User: The target is lipoate--protein ligase from Acidilobus.

Target sequence: MGTCEVKARKGLIRVSSEVVGGVIARVSITGDFMVIPEDKVFELEESLVNTRFDRGEVSGVVRRVLQGSSLVGCSEEDFVDAIMCSGEGDAA

Starting antibody Fv, with heavy (HC) and light (LC) chains each numbered sequentially: VH: QVQLQESGAGLVKPSETLSLTCGVAGGSIGGNFWSWIRQPPGKGLEWIGEIFNRNLIFYNPSLKSRVTISVDTSKSQFSLKLSSVTAADTAVYYCARLEVSDDSIIGFAYWGQGTLVTVSS VL: DIQMTQSPSILSASVGDRVTITCRASQSIKGKLAWYQQKPGKAPTLVIYDAGKRQSGVPSRFSGTESGTEFTLTISSLQPDDFATYYCQQYYDVMFTFGQGTKLEIK

Folding the sequences together gives this model.
């Protein structure tokens, strides 16, 4: 289980993840950020389970799940960066 | 060089279940977003829903109560079931892959050839 | 739902003409719009994505623009191969919607 924090333009994104066999087995996204509607973050956590630990796939899932939401002071790339950073230790 | 091909019965009786399968060749079924899209004869396109892996599914709200989309990775296939069909469900049914890159969603670049399903007594 | 309204429903034109097809979104979609070409009996093919980016293999005579919630597809010099039905589609929201189509016919 790895943890990483990414400082967004306004706020902080903290991701804890467990990567097993190259696949995201568990993920928790917390921190001081604003996504509207906020339930999209729970949906993102659920959607990342069983995603390959690969920047392309993670980027695709983040982009697809967060479509139509408002990210205030943060970006999709901030979430992707935090997710990838959180799992890099397990992948090694 | 991903290729998609729809298969299934072309005639379905009212109130029964429409069942289609999309075979995927030349690419991995896992890690991709797979959609069903339909077109009534002489009319426009309607997105039915999408599946990613086995866990992430989006349905058109107008069809959600009647639609099931599933994937069988061992057969490189994904499927559509539409229950309680009426004449309004007569359409050409397409399977398609949503293209997603590192920096954008690109749309549907890969489509099956389409299969006509007629709902008739 | 985000509604996509196309105009005109039918457009008659001649080879060599410059034509413009319009699609209007019921709300802001931040340029997340695709254009598809469909010939009779065939699946749609992707022409433009992100409102103005051409898909690989699409001729340069096809272009797309946006202004607010209004999107246009322009064909600068019609070729015989361009007579088809064109659909816009938004992918700003998780629920994808298409315009009703514009049939481009030979005059």
């Amino acid at each position: 289980m790895g943890t990483c924090e990414v400082k967004a333009r306004k706020g902080l994104i903290r991701v804890s993840s467990e990567v097993v066999g190259g696949v995201i087995a568990r993920v928790s996204i917390t921190g001081d950020f604003m996504v509207i509607p906020e339930d999209k973050v729970f949906e993102l956590e659920e959607s990342l389970v069983n995603t390959r630990f690969d920047r392309g796939e993670v980027s695709g899932v983040v982009r697809r799940v967060l479509q139509g939401s408002s990210l205030v002071g943060c970006s999709e790339e901030d979430f992707v960066d935090a997710i990838m950073c959180s799992g890099e230790g397990d992948a090694a | 060089q991903v290729q998609l091909q729809e298969s299934g019965a072309g005639l379905v009786k009212p109130s029964e279940t429409l069942s289609l399968t999309c075979g995927v060749a030349g690419g991995s079924i896992g890690g991709n977003f797979w959609s069903w899209i339909r077109q009534p004869p002489g009319k426009g396109l309607e997105w039915i829903g999408e599946i990613f892996n086995r866990n992430l599914i989006f349905y058109n709200p107008s069809l959600k109560s009647r639609v099931t989309i599933s994937v069988d990775t061992s057969k490189s296939q994904f499927s559509l079931k539409l229950s309680s069909v009426t004449a309004a469900d007569t359409a050409v049914y397409y399977c398609a892959r949503l293209e997603v890159s590192d920096d954008s969603i690109i749309g549907f670049a890969y489509w099956g050839q389409g299969t006509l399903v007629t709902v008739s007594s | 739902d985000i509604q996509m309204t196309q105009s005109p429903s039918i457009l008659s034109a001649s080879v060599g003409d410059r034509v413009t097809i319009t699609c209007r979104a019921s709300q802001s979609i931040k340029g997340k719009l695709a254009w598809y070409q469909q010939k009779p009996g065939k699946a749609p093919t992707l022409v433009i994505y992100d409102a103005g980016k051409r898909q690989s293999g699409v001729p340069s005579r096809f272009s797309g623009t946006e202004s607010g919630t209004e999107f246009t597809l322009t064909i600068s010099s019609l070729q015989p191969d361009d007579f088809a039905t064109y659909y816009c589609q938004q992918y700003y929201d998780v629920m994808f919607t298409f315009g009703q189509g514009t049939k481009l016919e030979i005059k």

Expert: All structures and binding effects here are computed predictions that experiments would have to confirm.

User: What does HC F52→K do in the first round?

Expert: HC F52, in CDR-H2, rests against target V61. With lysine, the design is far more likely to bind, by the model, and becomes the best design so far. Lysine keeps that contact, lies against target E57 and forms a salt bridge with it, which probably explains the gain. HC N55 also picks up contacts with target V49 and N50.

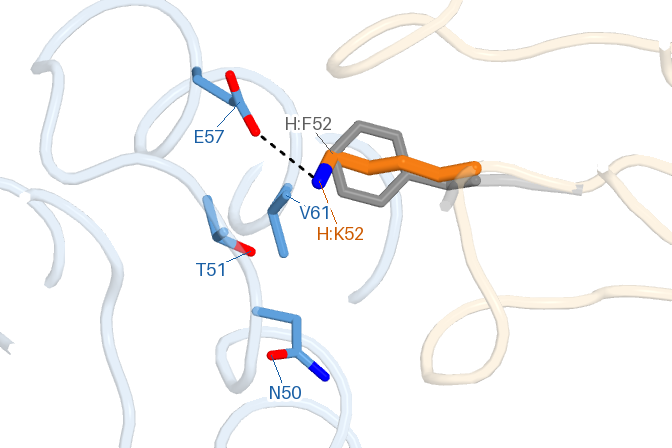
HC F52→K, with the old side chain gray, the new one orange, and target N50, T51, E57 and V61 blue. Dashes in these pictures mark polar contacts in a single prediction; the text follows the consensus of the predictions, so the two can differ.

User: Building on that, what about HC S104→K + LC F96→Y?

Expert: HC S104 in CDR-H3 grazes target R63, and LC F96 in CDR-L3 packs against target R64. The model rates this pair far less likely to bind and gives no reliable pose. Lysine might be repelled by the arginines, but this round cannot separate the two substitutions.

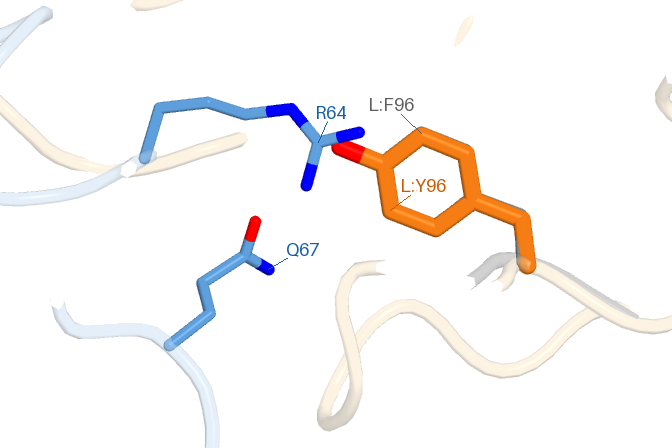
LC F96→Y near target R64 and Q67, overlaid on the earlier design's pose.

User: And LC F96→Y alone?

Expert: This adds a hydroxyl to the ring lying against target R64. Binding becomes less likely, by the model. Tyrosine keeps the packing and hydrogen-bonds to target R64 and Q67, but HC N53 loses its bond to the backbone of target N50. Accommodating the hydroxyl may disturb the fit elsewhere.

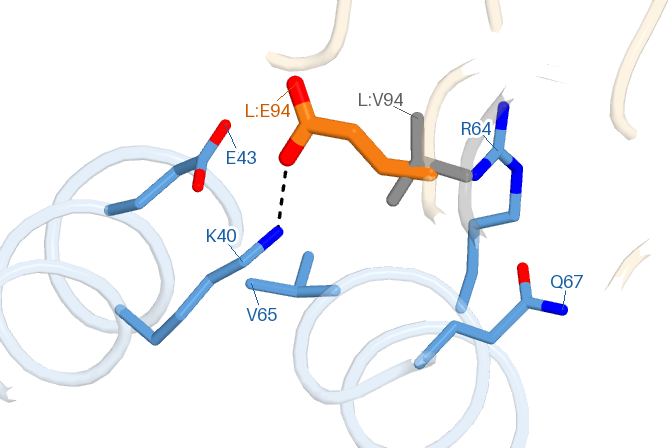
LC F96→Y beside target R64 and Q67.

User: Before that single substitution comes the round with HC L56→I + LC V94→E. How does it fare?

Expert: HC L56 in CDR-H2 contacts target S47 and V61, while the backbone of LC V94 hydrogen-bonds to target R64. The variant is predicted to be far less likely to bind, and its placement is uncertain. Isoleucine's branching may fit poorly, or glutamate's charge may be unwelcome.

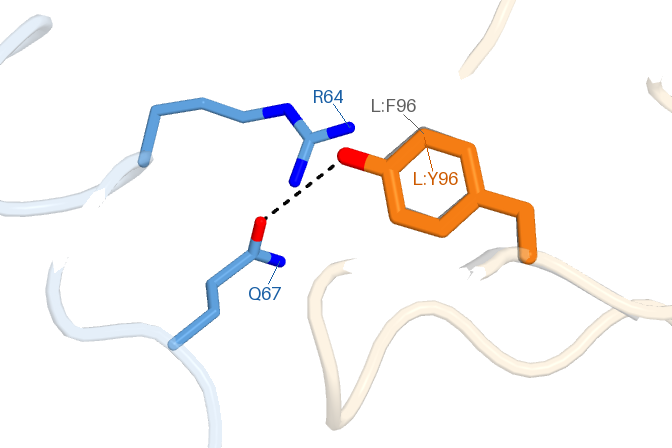
LC V94→E among target K40, E43, R64, V65 and Q67.

User: What happens with HC F33→L + LC Y92→A?

Expert: HC F33 in CDR-H1 covers target G60, V61 and R64. LC Y92 sits against target G68, their backbones hydrogen-bonded. The modelled chance of binding falls sharply, with no dependable pose. Both substitutions remove aromatic rings, which plausibly suit the flat surfaces that glycines leave exposed.

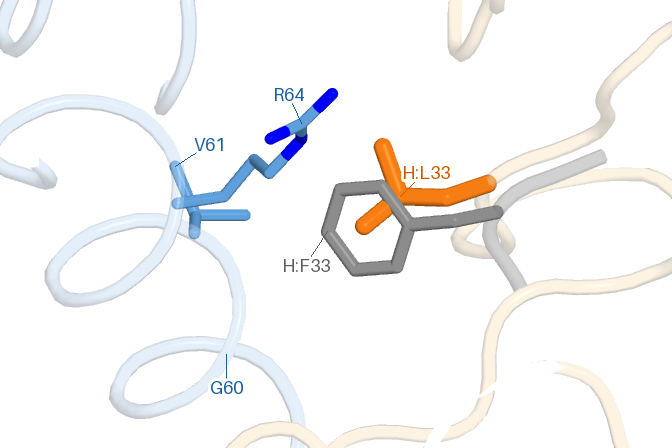
HC F33→L beside target G60, V61 and R64.

User: How about HC D103→G?

Expert: HC D103 in CDR-H3 only brushes target R63. Glycine makes binding far less likely, by the model. Its backbone hydrogen-bonds to that arginine, but HC S101, D102 and I105 all lose their hold on it. Glycine's flexibility probably lets the loop rearrange.

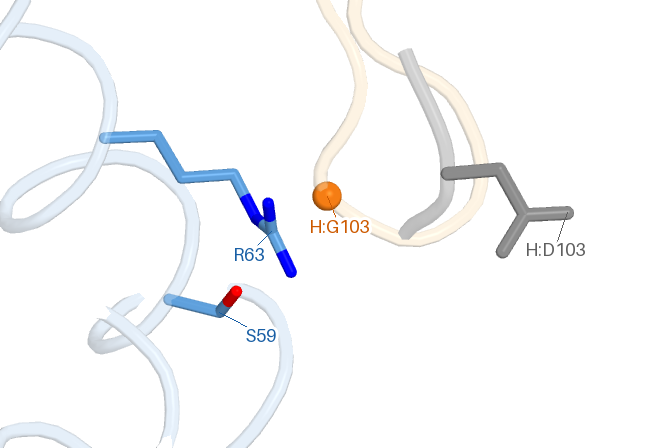
HC D103→G near target S59 and R63, with the old binder overlaid on the new pose.

User: What comes of HC G31→K + HC N55→V?

Expert: HC G31 in CDR-H1 skims target E57, while HC N55 lies against target V49 and hydrogen-bonds to N50. The model finds binding much less likely and cannot settle on a pose. Valine's side chain cannot hydrogen-bond, a possible cause, though lysine's bulk could also matter.

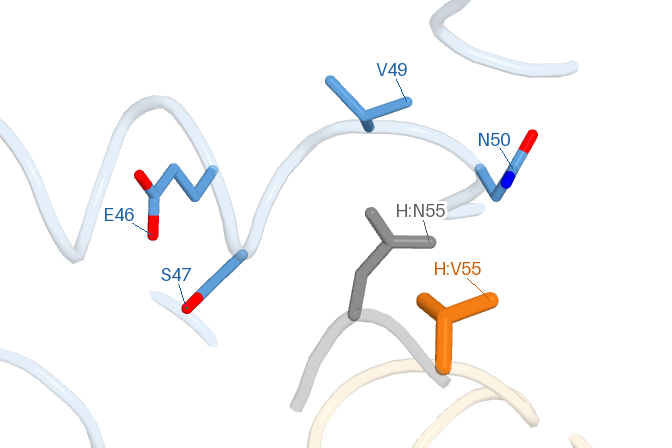
HC N55→V near target E46, S47, V49 and N50.

User: And HC E50→Y + HC I105→E?

Expert: HC E50 in CDR-H2 forms a salt bridge with target R64, and HC I105 in CDR-H3 lies across target R63, R64 and Q67. This design is far less likely to bind, by the model, and has no trustworthy pose. Removing the arginine's charge partner, its hydrophobic cover, or both may be responsible.

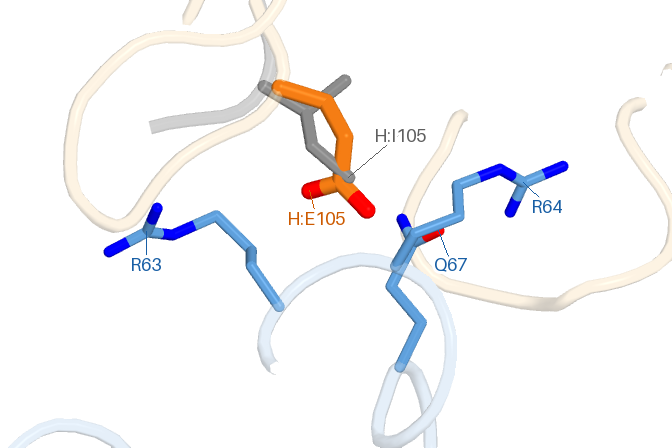
HC I105→E near target R63, R64 and Q67, overlaid on the earlier design's pose.

User: What does HC R54→K + LC D93→S do?

Expert: HC R54 lightly touches target N50, as LC D93 does target R64, Q67 and G68. Predicted binding becomes far less likely. No reliable pose emerges, and such faint original contacts do not explain the drop.

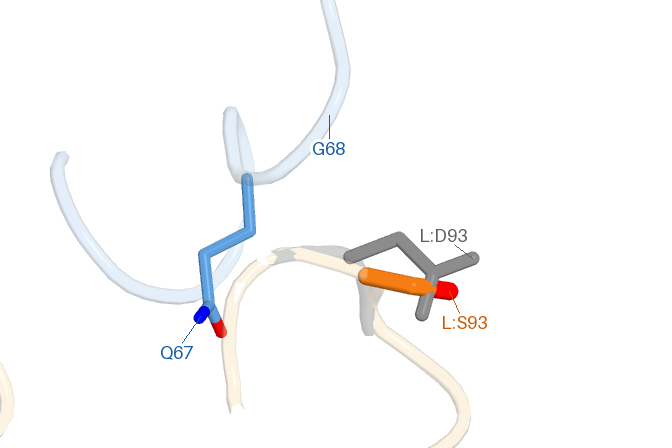
LC D93→S near target Q67 and G68, overlaid on the earlier design's pose.

User: How does HC D103→E + LC I29→L fare?

Expert: HC D103 grazes target R63, and LC I29 in CDR-L1 has no stable target contact. The pair is more likely to bind, by the model, so both substitutions join the best design so far. Their contacts stay essentially the same and leave the gain unexplained. A subtle effect on either loop's shape is possible.

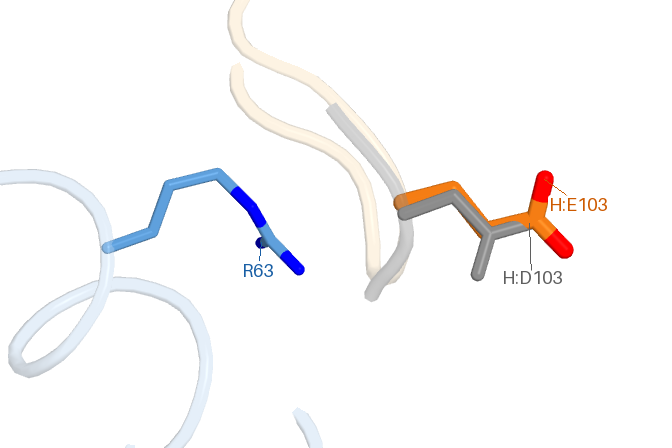
HC D103→E beside target R63.

User: From there, what about HC N53→I?

Expert: In this design, HC N53 just brushes target V49 and N50. Isoleucine leaves the antibody far less likely to bind in the model. It makes no lasting contact, HC N55 loses its contacts with both those residues, and HC K52 stops packing against target E57, although LC V94 gains contact with target Q67. Asparagine may help hold CDR-H2 in shape.

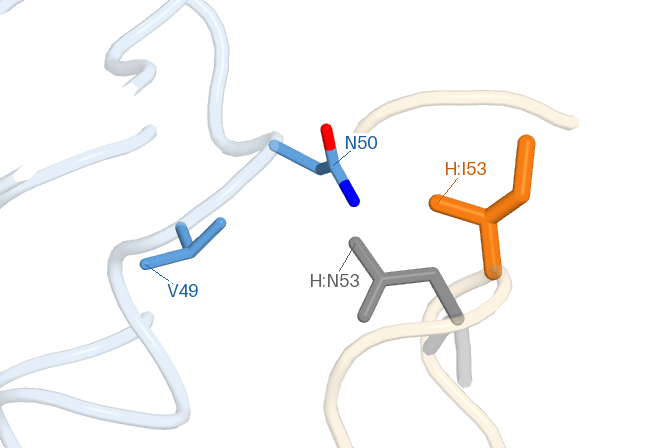
HC N53→I near target V49 and N50.

User: And LC D93→Q?

Expert: LC D93 in CDR-L3 sits at the fringe of target R64, Q67 and G68. By the model, the chance of binding drops steeply. Glutamine still grazes the first two, and HC L98 gains contact with target R64, so the contacts offer no clear cause. Aspartate's charge may suit this arginine-bearing patch.

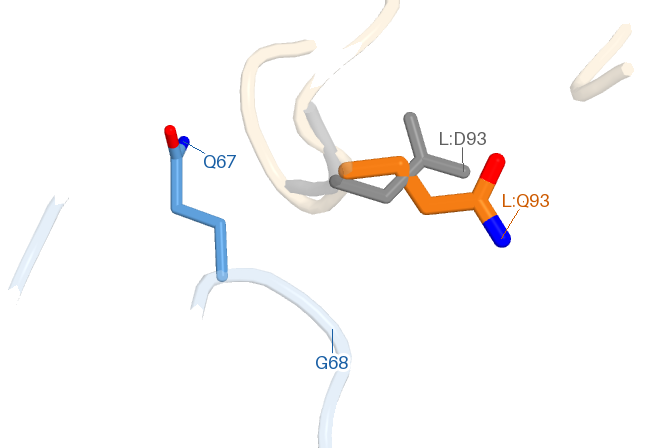
LC D93→Q near target Q67 and G68.

User: What happens with HC L56→Y + HC I105→D?

Expert: HC L56 rests on target S47 and V61, and HC I105 on target R63, R64 and Q67. Binding is predicted to be far less likely, with no settled pose. Tyrosine may crowd its site, while aspartate gives up hydrophobic surface. Neither position is changed alone, so the blame stays open.

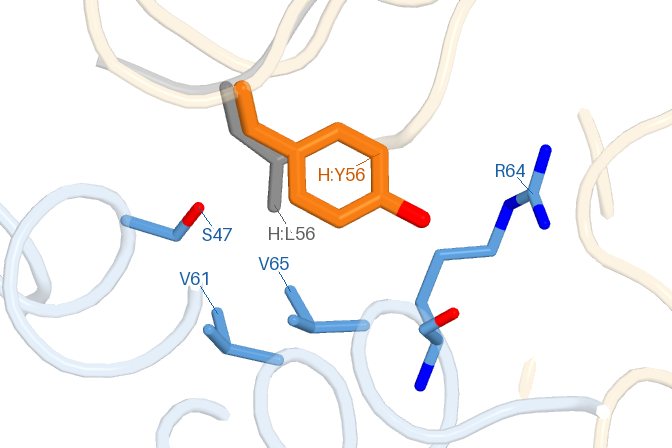
HC L56→Y near target S47, V61, R64 and V65, overlaid on the earlier design's pose.

User: How about HC D102→E + LC Y91→S?

Expert: Both hydrogen-bond through their backbones, HC D102 to target R63 and LC Y91 to target Q67. The model judges the variant more likely to bind, making it the best design so far. Both bonds survive, as backbone bonds can when side chains change, and HC L98 now meets target R64. The loops may fit together better, but neither substitution can be credited alone.

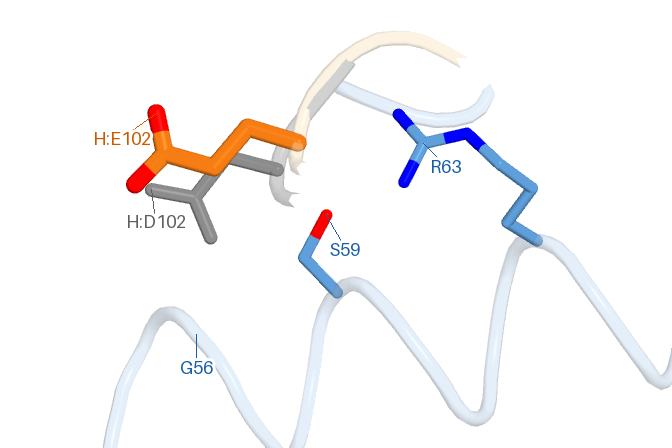
HC D102→E near target G56, S59 and R63.

User: On that design, what does HC K52→R + HC E103→D do?

Expert: HC K52 lies against target E57 and V61, forming a salt bridge with the former, and HC E103 skims target R63. The result is far less likely to bind, by the model. Arginine keeps the bridge and the valine contact but no longer packs against target E57, and HC F33 loses target V61. HC D103 still skims its arginine. Positive charge alone may be insufficient at HC 52, though the return to aspartate could contribute.

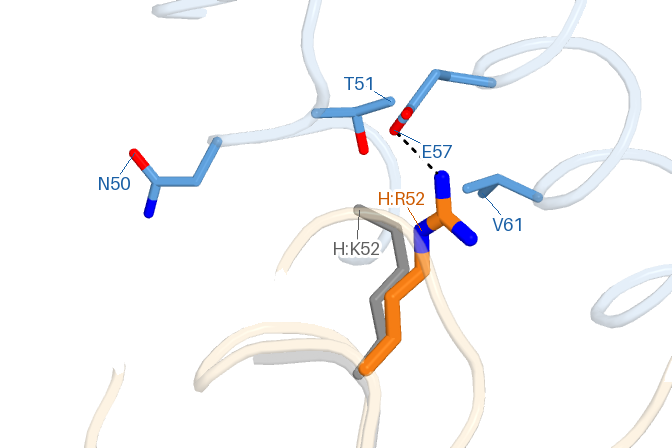
HC K52→R among target N50, T51, E57 and V61.

User: And HC K52→Q?

Expert: This replaces the lysine spanning target E57 and V61 with a neutral side chain. Modelled binding becomes far less likely. Glutamine only grazes target T51, E57 and V61, although LC D93 gains a backbone hydrogen bond to target Q67. This suggests that lysine's value lies in combining charge with close packing.

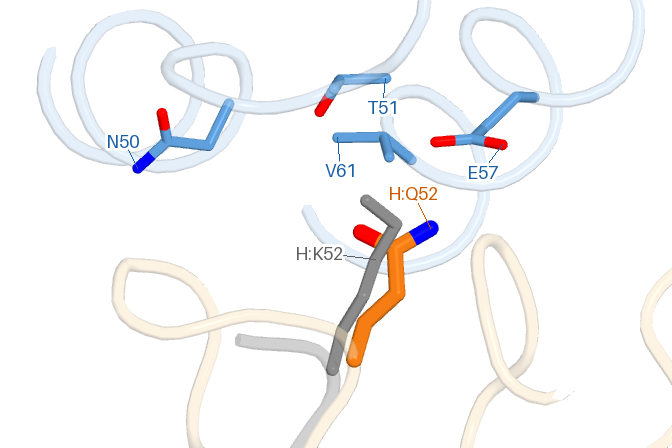
HC K52→Q among target N50, T51, E57 and V61.

User: What comes of HC G31→E + HC S104→H?

Expert: HC G31 has marginal contact with target E57, as HC S104 has with target R63. The model makes this pair much less likely to bind and cannot place it reliably. Glutamate may repel target E57, or either position may need a small residue.

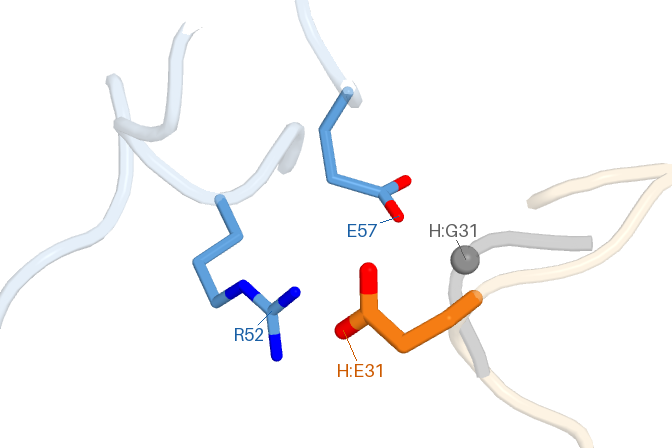
HC G31→E near target R52 and E57.

User: Which design is best overall?

Expert: It carries HC F52→K + HC D102→E + HC D103→E + LC I29→L + LC Y91→S. By the model, it is far more likely to bind than the start, and its interface is predicted with confidence.

Final sequences: VH: QVQLQESGAGLVKPSETLSLTCGVAGGSIGGNFWSWIRQPPGKGLEWIGEIKNRNLIFYNPSLKSRVTISVDTSKSQFSLKLSSVTAADTAVYYCARLEVSEESIIGFAYWGQGTLVTVSS VL: DIQMTQSPSILSASVGDRVTITCRASQSLKGKLAWYQQKPGKAPTLVIYDAGKRQSGVPSRFSGTESGTEFTLTISSLQPDDFATYYCQQSYDVMFTFGQGTKLEIK

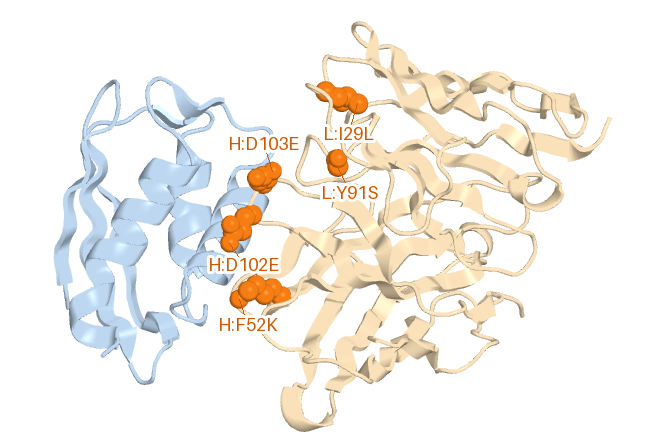
The final complex, with the target pale blue, the binder pale orange and side chains that differ from the start as orange spheres.

User: What does this target want from a binder?

Expert: The predictions favor enclosing R64, on a target helix, with an acidic partner at HC E50 and hydrophobic side chains at HC F33, F58, L98 and I105 and LC F96. At HC 52 they favor lysine, which pairs with target E57 while packing against V61.

On one flank, HC N53 and N55 offer hydrogen bonds to the target loop at N50, and HC L56 covers target S47 and V61. Elsewhere, backbone bonds join HC S101 and E102 to target R63, and LC S91, Y92 and V94 to target Q67, G68 and R64, so loop shape probably matters. Glutamates at HC 102 and 103 are favored together with their accompanying LC substitutions.

The predictions argue against glutamine at HC 52 or LC 93, isoleucine at HC 53, glycine at HC 103 and tyrosine at LC 96. Less certainly, since the evidence comes from pairs, they discourage acids at HC 105, larger residues at HC 31 and 104, and removing the rings at HC 33 and LC 92.